Engineer: An arginine sits between a histidine and a lysine in the charged tail of our target, a DNA-binding helix-turn-helix protein from Bacillota. The target sequence is: MYFYQRIRDLREDNDLSQQKVADYPEVTRQQYQLYECGKREMPMHLFIKLADFYKVSLDYLAGRRLHRKDSHS

The starting binder is this nanobody: QVQLVESGGGLVRPGGSLRLSCAASGSISHIGPMGWYRQAPGKQRELVARIFRGGRIEYADSVKGRFTISRDNAKNAVYLQMNSLKPEDTAVYYCNAQVFSGPTQDYWGQGTQVTVSS

Modelled complex:
């Protein structure tokens, strides 16, 4: 539901290309696009790498938190 | 490597203003979020304000309406305008930047003291 939008929003908030983000988990840009748009189900290890990449909690990235990381620290 | 250099701290009276500056230098590829954290004696470091490369801004509740963060992407710099300062704003203020250059790297400045006292 919301995690596709949240992943896209994080990339756009940081003015990053899909290629730049794809390089971190070492997937192709084309594969990353399929995960980001929701046409391919993202494996858990990739999801964790993206949370590490953006330095956000898994709960935030999964859409279980309504607010971005650190608004509550 | 990336170095962050803060400036602009000092001593002011309650109600006064200060402007903090932080510039990144070194081997810089892509700076994402930049921001300011603060740490008062005996307390944990806390986020004050963060600005994303795309311009989105987050503030701690305690500073909303009094502090304004801005950034200059061409200079890799971030600024914090602090107005209506209170004694509880007294802390060491640290500049932070996240750099997306393969593994994401977190960089911190050395800190600049802000003291608000009568």
């Amino acid at each position: 539901m919301y995690f596709y939008q949240r992943i896209r929003d994080l990339r756009e908030d940081n003015d990053l290309s899909q290629q730049k983000v794809a390089d971190y988990p070492e997937v192709t840009r084309q594969q990353y696009q399929l995960y980001e748009c929701g046409k391919r189900e993202m494996p858990m290890h990739l999801f964790i790498k993206l949370a590490d990449f953006y330095k956000v909690s898994l709960d935030y990235l999964a859409g279980r938190r309504l607010h971005r990381k650190d608004s509550h620290s | 490597q990336v170095q962050l250099v803060e400036s602009g701290g000092g001593l002011v009276r309650p109600g006064g203003s200060l402007r903090l500056s932080c510039a990144a230098s070194g081997s810089i590829s892509h700076i994402g979020p930049m921001g300011w954290y603060r740490q008062a004696p005996g307390k944990q470091r806390e986020l004050v304000a963060r600005i994303f490369r795309g311009g989105r801004i987050e503030y701690a509740d305690s500073v909303k309406g009094r502090f304004t963060i801005s950034r200059d992407n061409a200079k890799n710099a971030v600024y914090l305008q602090m107005n209506s300062l209170k004694p509880e704003d007294t802390a060491v203020y640290y500049c932070n930047a996240q750099v997306f250059s393969g593994p994401t790297q977190d960089y911190w400045g050395q800190g600049t003291q802000v003291t608000v006292s009568s």

Analyst: The starting design has no reliably predicted docking position. Every structure and binding change here is computed, and none is confirmed by measurement. Each variant is built on and compared with the template, meaning the best design so far. Numbering is sequential along each chain, with no antibody scheme.

Engineer: Which way does affinity move with F52Y in the binder's CDR2?

Analyst: Sharply upward, in the prediction, and this variant becomes the template. Y52 rests against target D13 and R68 and hydrogen-bonds to R68. The replacement adds only a hydroxyl, which plausibly anchors the ring at this polar site.

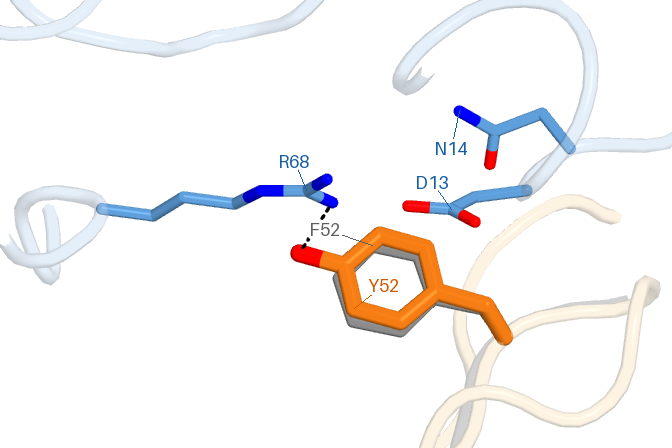
F52Y beside target D13, N14 and R68, with the old side chain gray, the new one orange and target residues blue. Dashes in these pictures mark polar contacts in a single prediction; the text counts only contacts that most of the models share.

Engineer: Characterise the effect of R50E/G54A, both in CDR2.

Analyst: Neutral: predicted binding is about the same, so the template stays. R50 has no stable partner, whereas E50 forms a salt bridge with target R68. A54 keeps glycine's backbone hydrogen bond to target D13 and adds packing there. However, binder Y52 and R56 stop packing against R68, so gains and losses may cancel.

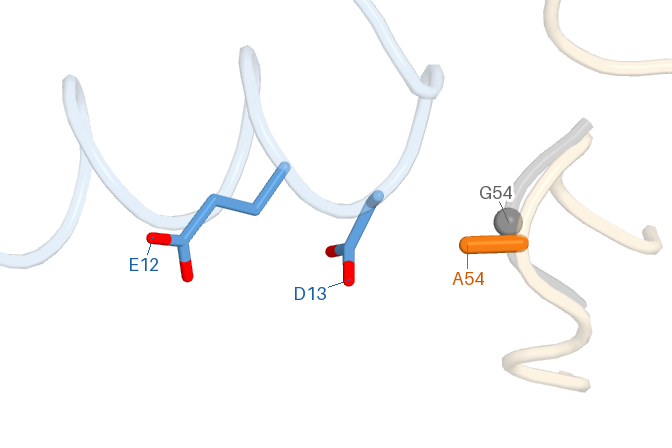
G54A beside target E12 and D13.

Engineer: True or false: Y52P/Q98N makes the nanobody a weaker binder.

Analyst: True, it is predicted to be far weaker. Proline still meets target D13 but loses tyrosine's packing and hydrogen bond with target R68. In CDR3, the shorter N98 only grazes target K55, which Q98 lies against. Either replacement could be responsible, and neither is kept.

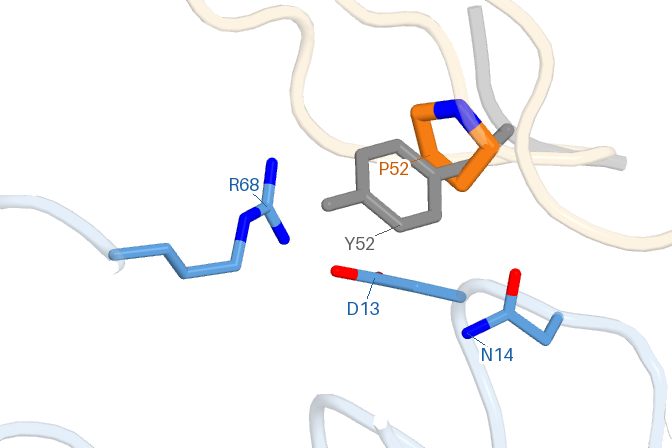
Y52P beside target D13, N14 and R68.

Engineer: Does G55D/G102N favour binding or disfavour it?

Analyst: It strongly disfavours predicted binding. In the template, G55 in CDR2 brushes target D13, and G102 in CDR3 brushes target Y24 and F53. The variant has no dependable pose, so contacts cannot explain the result. An acid near D13 might be repelled, or either loop might need glycine's flexibility.

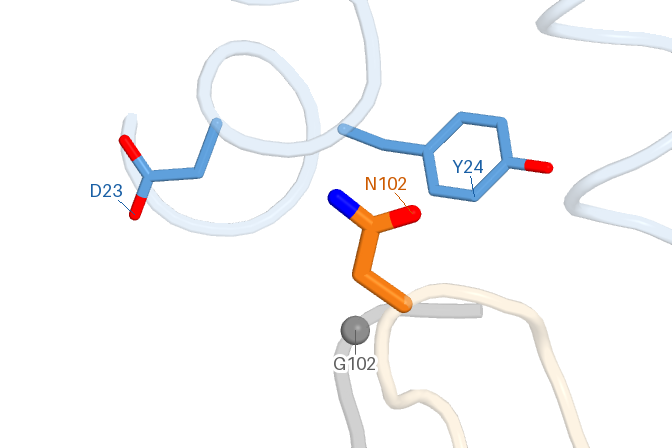
G102N beside target D23 and Y24.

Engineer: After Y52R, does binding go down?

Analyst: Yes, computed binding drops steeply, and Y52 stays. Tyrosine contacts target D13 and R68, while the arginine variant cannot be placed with confidence. A positive charge might suit D13, but it would probably also repel R68.

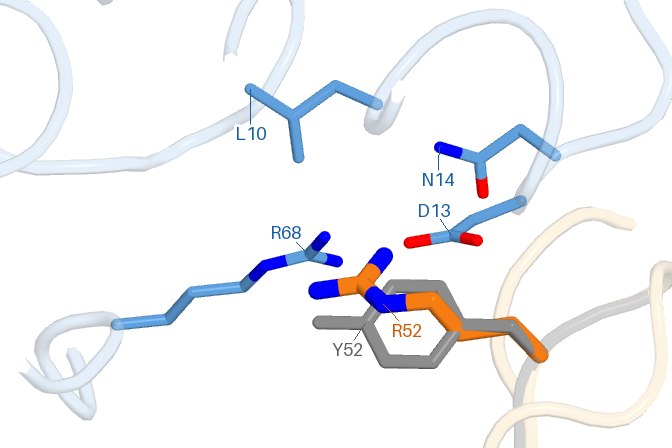
Y52R laid onto the template's pose, beside target L10, D13, N14 and R68.

Engineer: Does R50E/T104A do anything to binding at all?

Analyst: Yes, it strengthens predicted binding, and both replacements enter the template. E50 again pairs with target R68. In CDR3, T104 hydrogen-bonds to target F53 and K55, whereas A104 bonds backbone to backbone with F53 and packs against target Y54. Binder P103 also gains contact with target Y24. Since R50E/G54A is neutral, T104A may be the difference, but it is not tested alone.

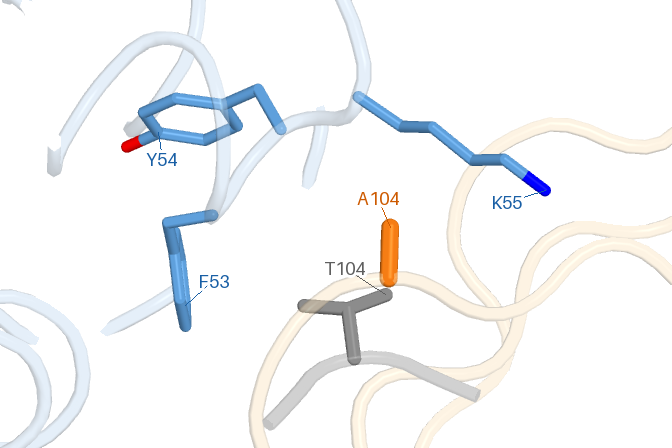
T104A beside target F53, Y54 and K55.

Engineer: Where does affinity move with A104L?

Analyst: Nowhere much, by prediction, so A104 stays. Leucine keeps the backbone bond to target F53 and the packing against Y54, and also reaches target K55. Hydrogen bonds from binder N96 to target K69 and from binder F100 to target K20 disappear, perhaps offsetting that gain.

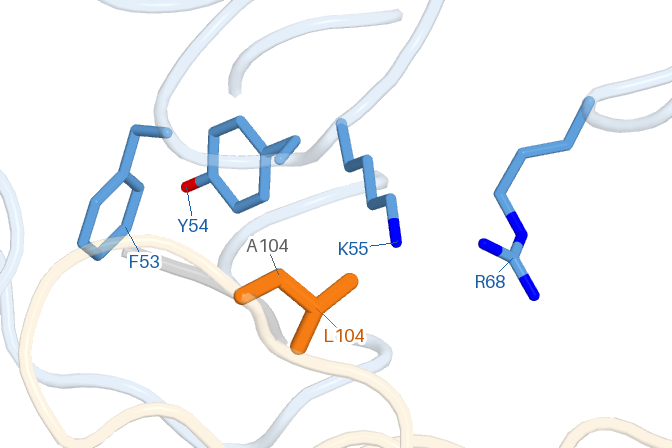
A104L beside target F53, Y54, K55 and R68.

Engineer: How would you characterise P33A, in CDR1?

Analyst: Favourable: modelled binding improves, and A33 joins the template. Proline only skims target N14 and R68, and alanine skims just N14, so direct contacts do not explain it. Nearby, binder Y52 gains packing against N14, and binder E50 switches its salt bridge from target R68 to K69. Removing the rigid proline may let the loops settle differently.

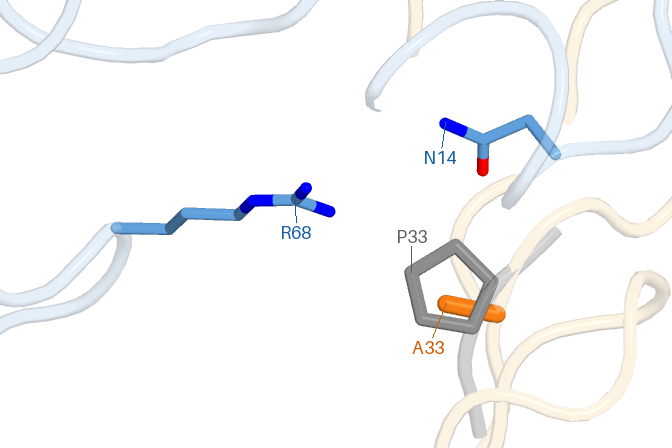
P33A beside target N14 and R68.

Engineer: True or false: R53I, in CDR2, weakens binding.

Analyst: True, binding is expected to weaken. Binder R53 makes a salt bridge with target D15 and a backbone hydrogen bond with target D13. Isoleucine lies against target N14 and D15 but makes neither bond, which suggests that hydrophobic contact is a poor substitute on this acidic stretch.

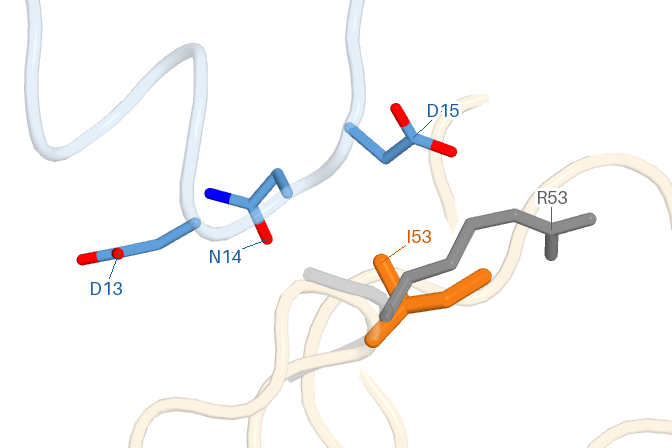
R53I beside target D13, N14 and D15.

Engineer: Is binding favoured or disfavoured by F100L, in CDR3?

Analyst: Heavily disfavoured, according to the prediction. Binder F100 spans target N14, L16, F53 and Y54, a largely hydrophobic patch. Leucine reaches only N14 and F53, and binder A104 loses contact with target K55. The broad aromatic ring seems to fill this patch better.

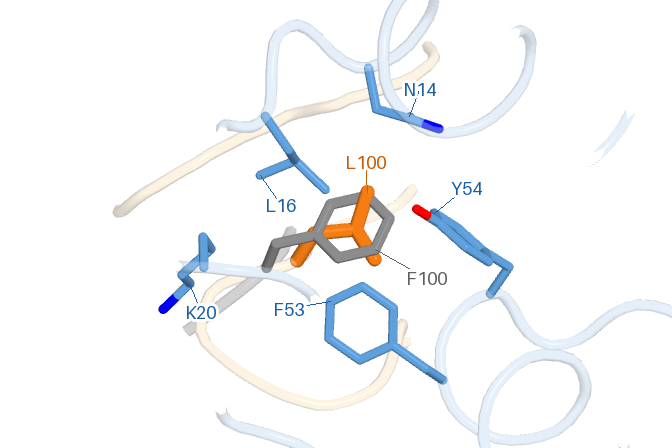
F100L beside target N14, L16, K20, F53 and Y54.

Engineer: With R53S, is binding going down?

Analyst: Yes, predicted binding falls, and R53 stays. Serine hydrogen-bonds to the backbone of target N14 but gives up arginine's bonds to target D13 and D15. A small polar residue thus fares like a hydrophobic one, pointing to the value of arginine's charge and reach.

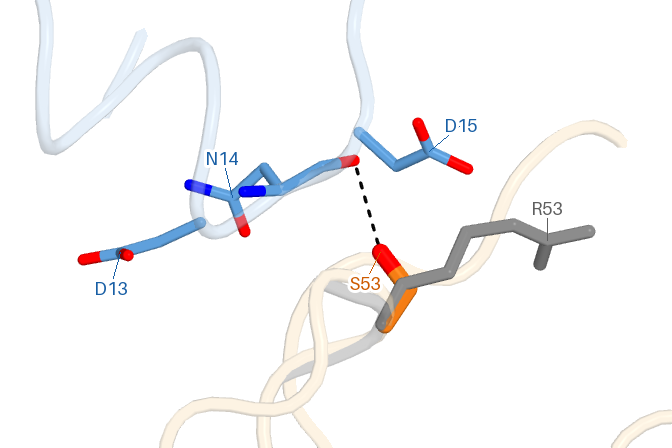
R53S beside target D13, N14 and D15.

Engineer: Does G32R/D106S make any difference?

Analyst: Yes, it greatly weakens computed binding. In CDR1, G32 has only glancing contact, while R32 presses against target N14 and L16. Binder H30 meanwhile loses its hydrogen bonds to the target backbone at N14 and D15, and its packing against L16. In CDR3, S106 forfeits aspartate's salt bridge with target K55. Both replacements could contribute.

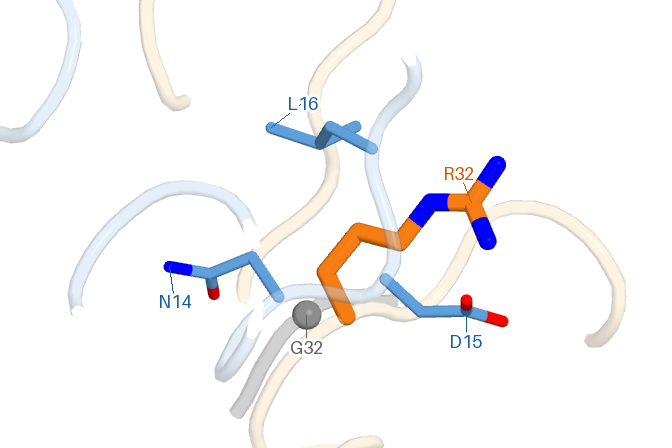
G32R beside target N14, D15 and L16.

Engineer: In which direction does Y52W/R53Y take affinity?

Analyst: Far downward, as modelled. W52 covers target D13, N14 and R68 as tyrosine does, but lacks the hydrogen bond to R68. Y53 still touches target D15, without the salt bridge or the backbone bond to D13. The lost polar bonds are a likely cause, though the two effects cannot be separated.

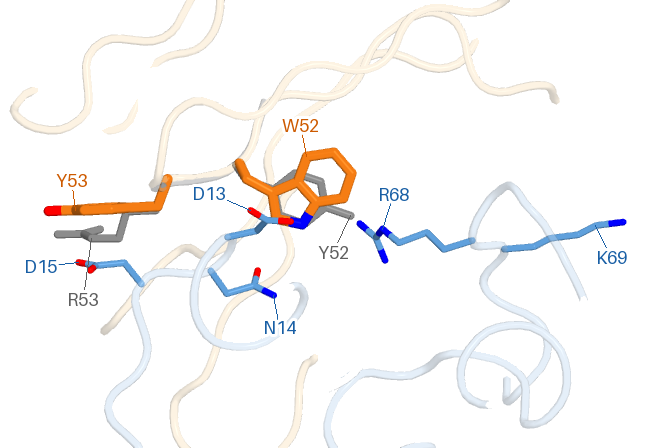
Y52W/R53Y beside target D13, N14, D15, R68 and K69.

Engineer: Describe the effect of G32A on binding.

Analyst: Unfavourable: predicted binding suffers, and G32 stays. Alanine sits more firmly against target N14 than glycine does, yet binder H30 again loses its hold on target N14, D15 and L16. Both side chains tried at position 32 come with that loss, suggesting that glycine lets H30 seat itself.

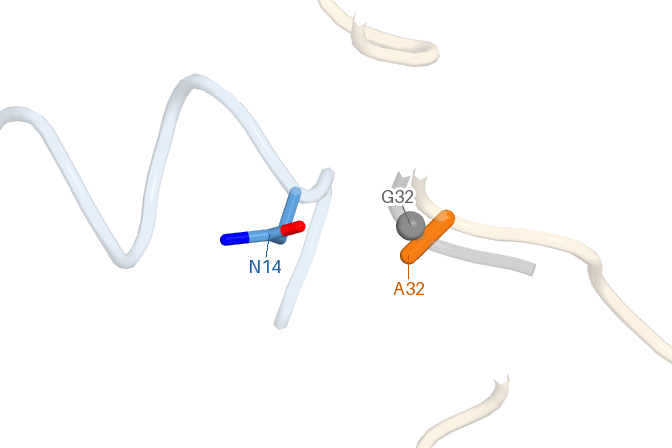
G32A beside target N14.

Engineer: True or false: F100I gives a weaker binder.

Analyst: True, the prediction is weaker, so F100 stays. Isoleucine retains contact with target N14, L16 and F53 but misses Y54. The penalty is smaller than with leucine, which also misses L16, so coverage of the whole patch appears to matter.

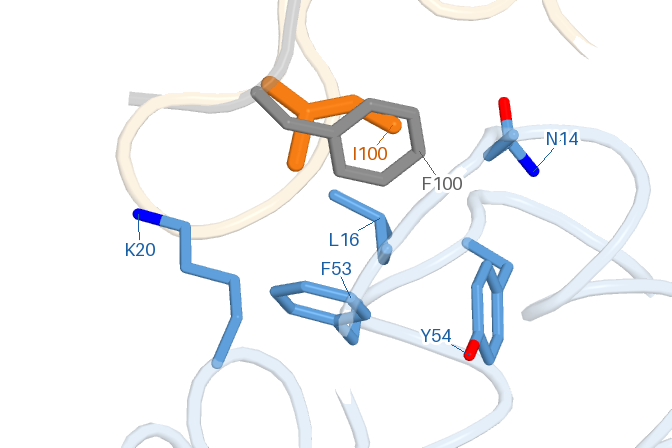
F100I beside target N14, L16, K20, F53 and Y54.

Engineer: Does Y52T/D106F work for binding or against it?

Analyst: Strongly against it, in the prediction. T52 keeps target D13 but loses N14 and R68, including the hydrogen bond. F106 lies against target K55 and K69 in place of aspartate's salt bridge to K55. Each replacement removes a polar link, and neither can be blamed alone.

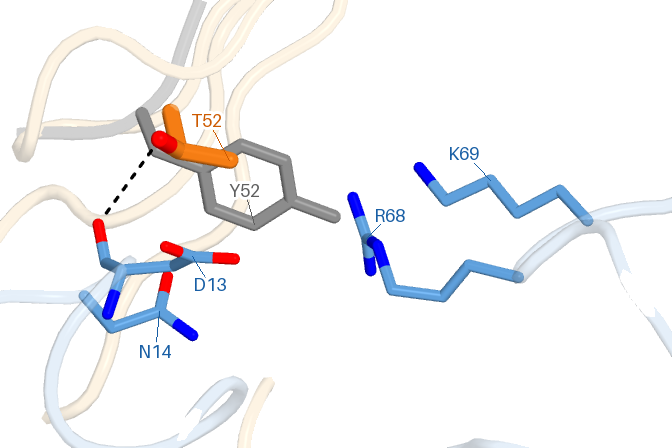
Y52T beside target D13, N14, R68 and K69.

Engineer: Does binding drop after P103A/A104L, in CDR3?

Analyst: Yes, it is predicted to drop. A103 touches target Y24 and F53 as proline does, and L104 keeps the backbone bond to F53, so local contacts explain little. Further off, binder Y52 and F100 both lose target N14. A104L alone is neutral on an earlier template, which hints that proline's stiffness helps here, without establishing it.

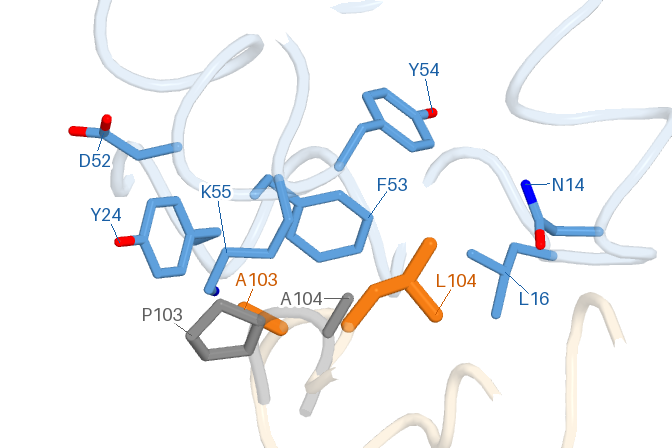
P103A/A104L beside target residues including Y24, F53, Y54 and K55.

Engineer: Does Y52H/A104Y change binding at all?

Analyst: Yes, modelled binding becomes much weaker, and the template stays. H52 retains only target D13, losing N14 and R68. Y104 has the same partners as alanine, while binder D106 loses its salt bridge with target K55. The result fits the other replacements of Y52, but Y104 may share the responsibility.

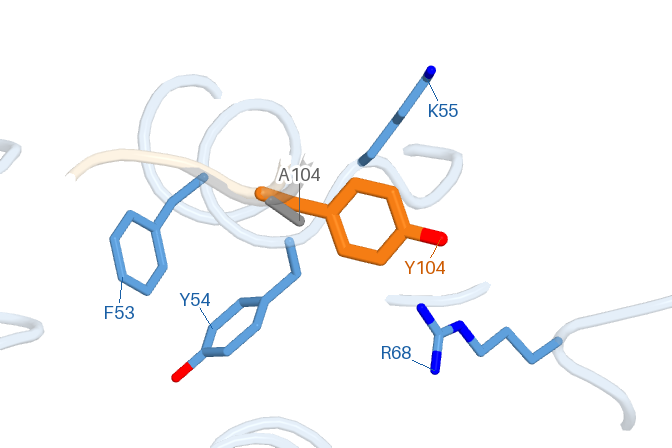
A104Y beside target F53, Y54, K55 and R68.

Engineer: Which design is best overall?

Analyst: The one carrying P33A/R50E/F52Y/T104A. It has a confidently modelled interface and is predicted to bind far better than the start. Its sequence is: QVQLVESGGGLVRPGGSLRLSCAASGSISHIGAMGWYRQAPGKQRELVAEIYRGGRIEYADSVKGRFTISRDNAKNAVYLQMNSLKPEDTAVYYCNAQVFSGPAQDYWGQGTQVTVSS

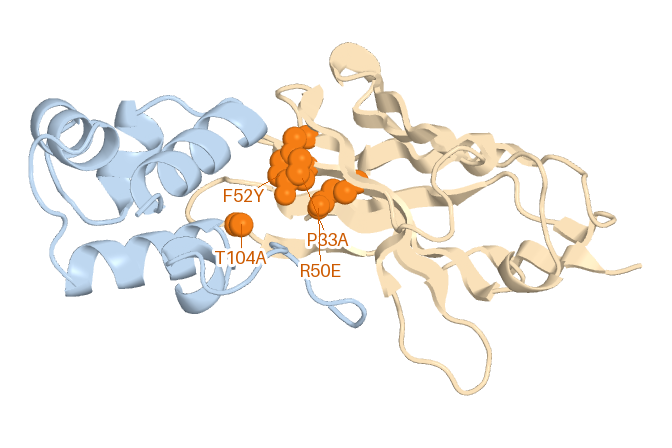
The whole final complex, with the target pale blue, the binder pale orange and side chains that differ from the start as orange spheres.

Engineer: What does this target want from a binder?

Analyst: The predictions favour two aromatic anchors surrounded by polar bonds. Binder position 52 wants tyrosine, whose ring lies across target D13, N14 and R68 and which hydrogen-bonds to R68. Position 100 wants phenylalanine, broad enough to cover target L16, F53 and Y54.

Around them, the favoured design matches charges: binder R53 with target D15, binder R56 with target D13, binder D106 with target K55, and binder E50 with target K69. Of these, only R53 is supported by single replacements. The predictions also favour glycine at binder position 32, apparently leaving H30 free to reach the target backbone, and alanine at 33. Less certainly, they favour proline at 103 and alanine at 104, where the hydrogen bond comes from the backbone and extra bulk shows no benefit.

They argue against adding a side chain at 32, trading either aromatic anchor for an aliphatic residue, replacing binder G55 and G102 together, and giving up hydrogen bonds or salt bridges for packing alone.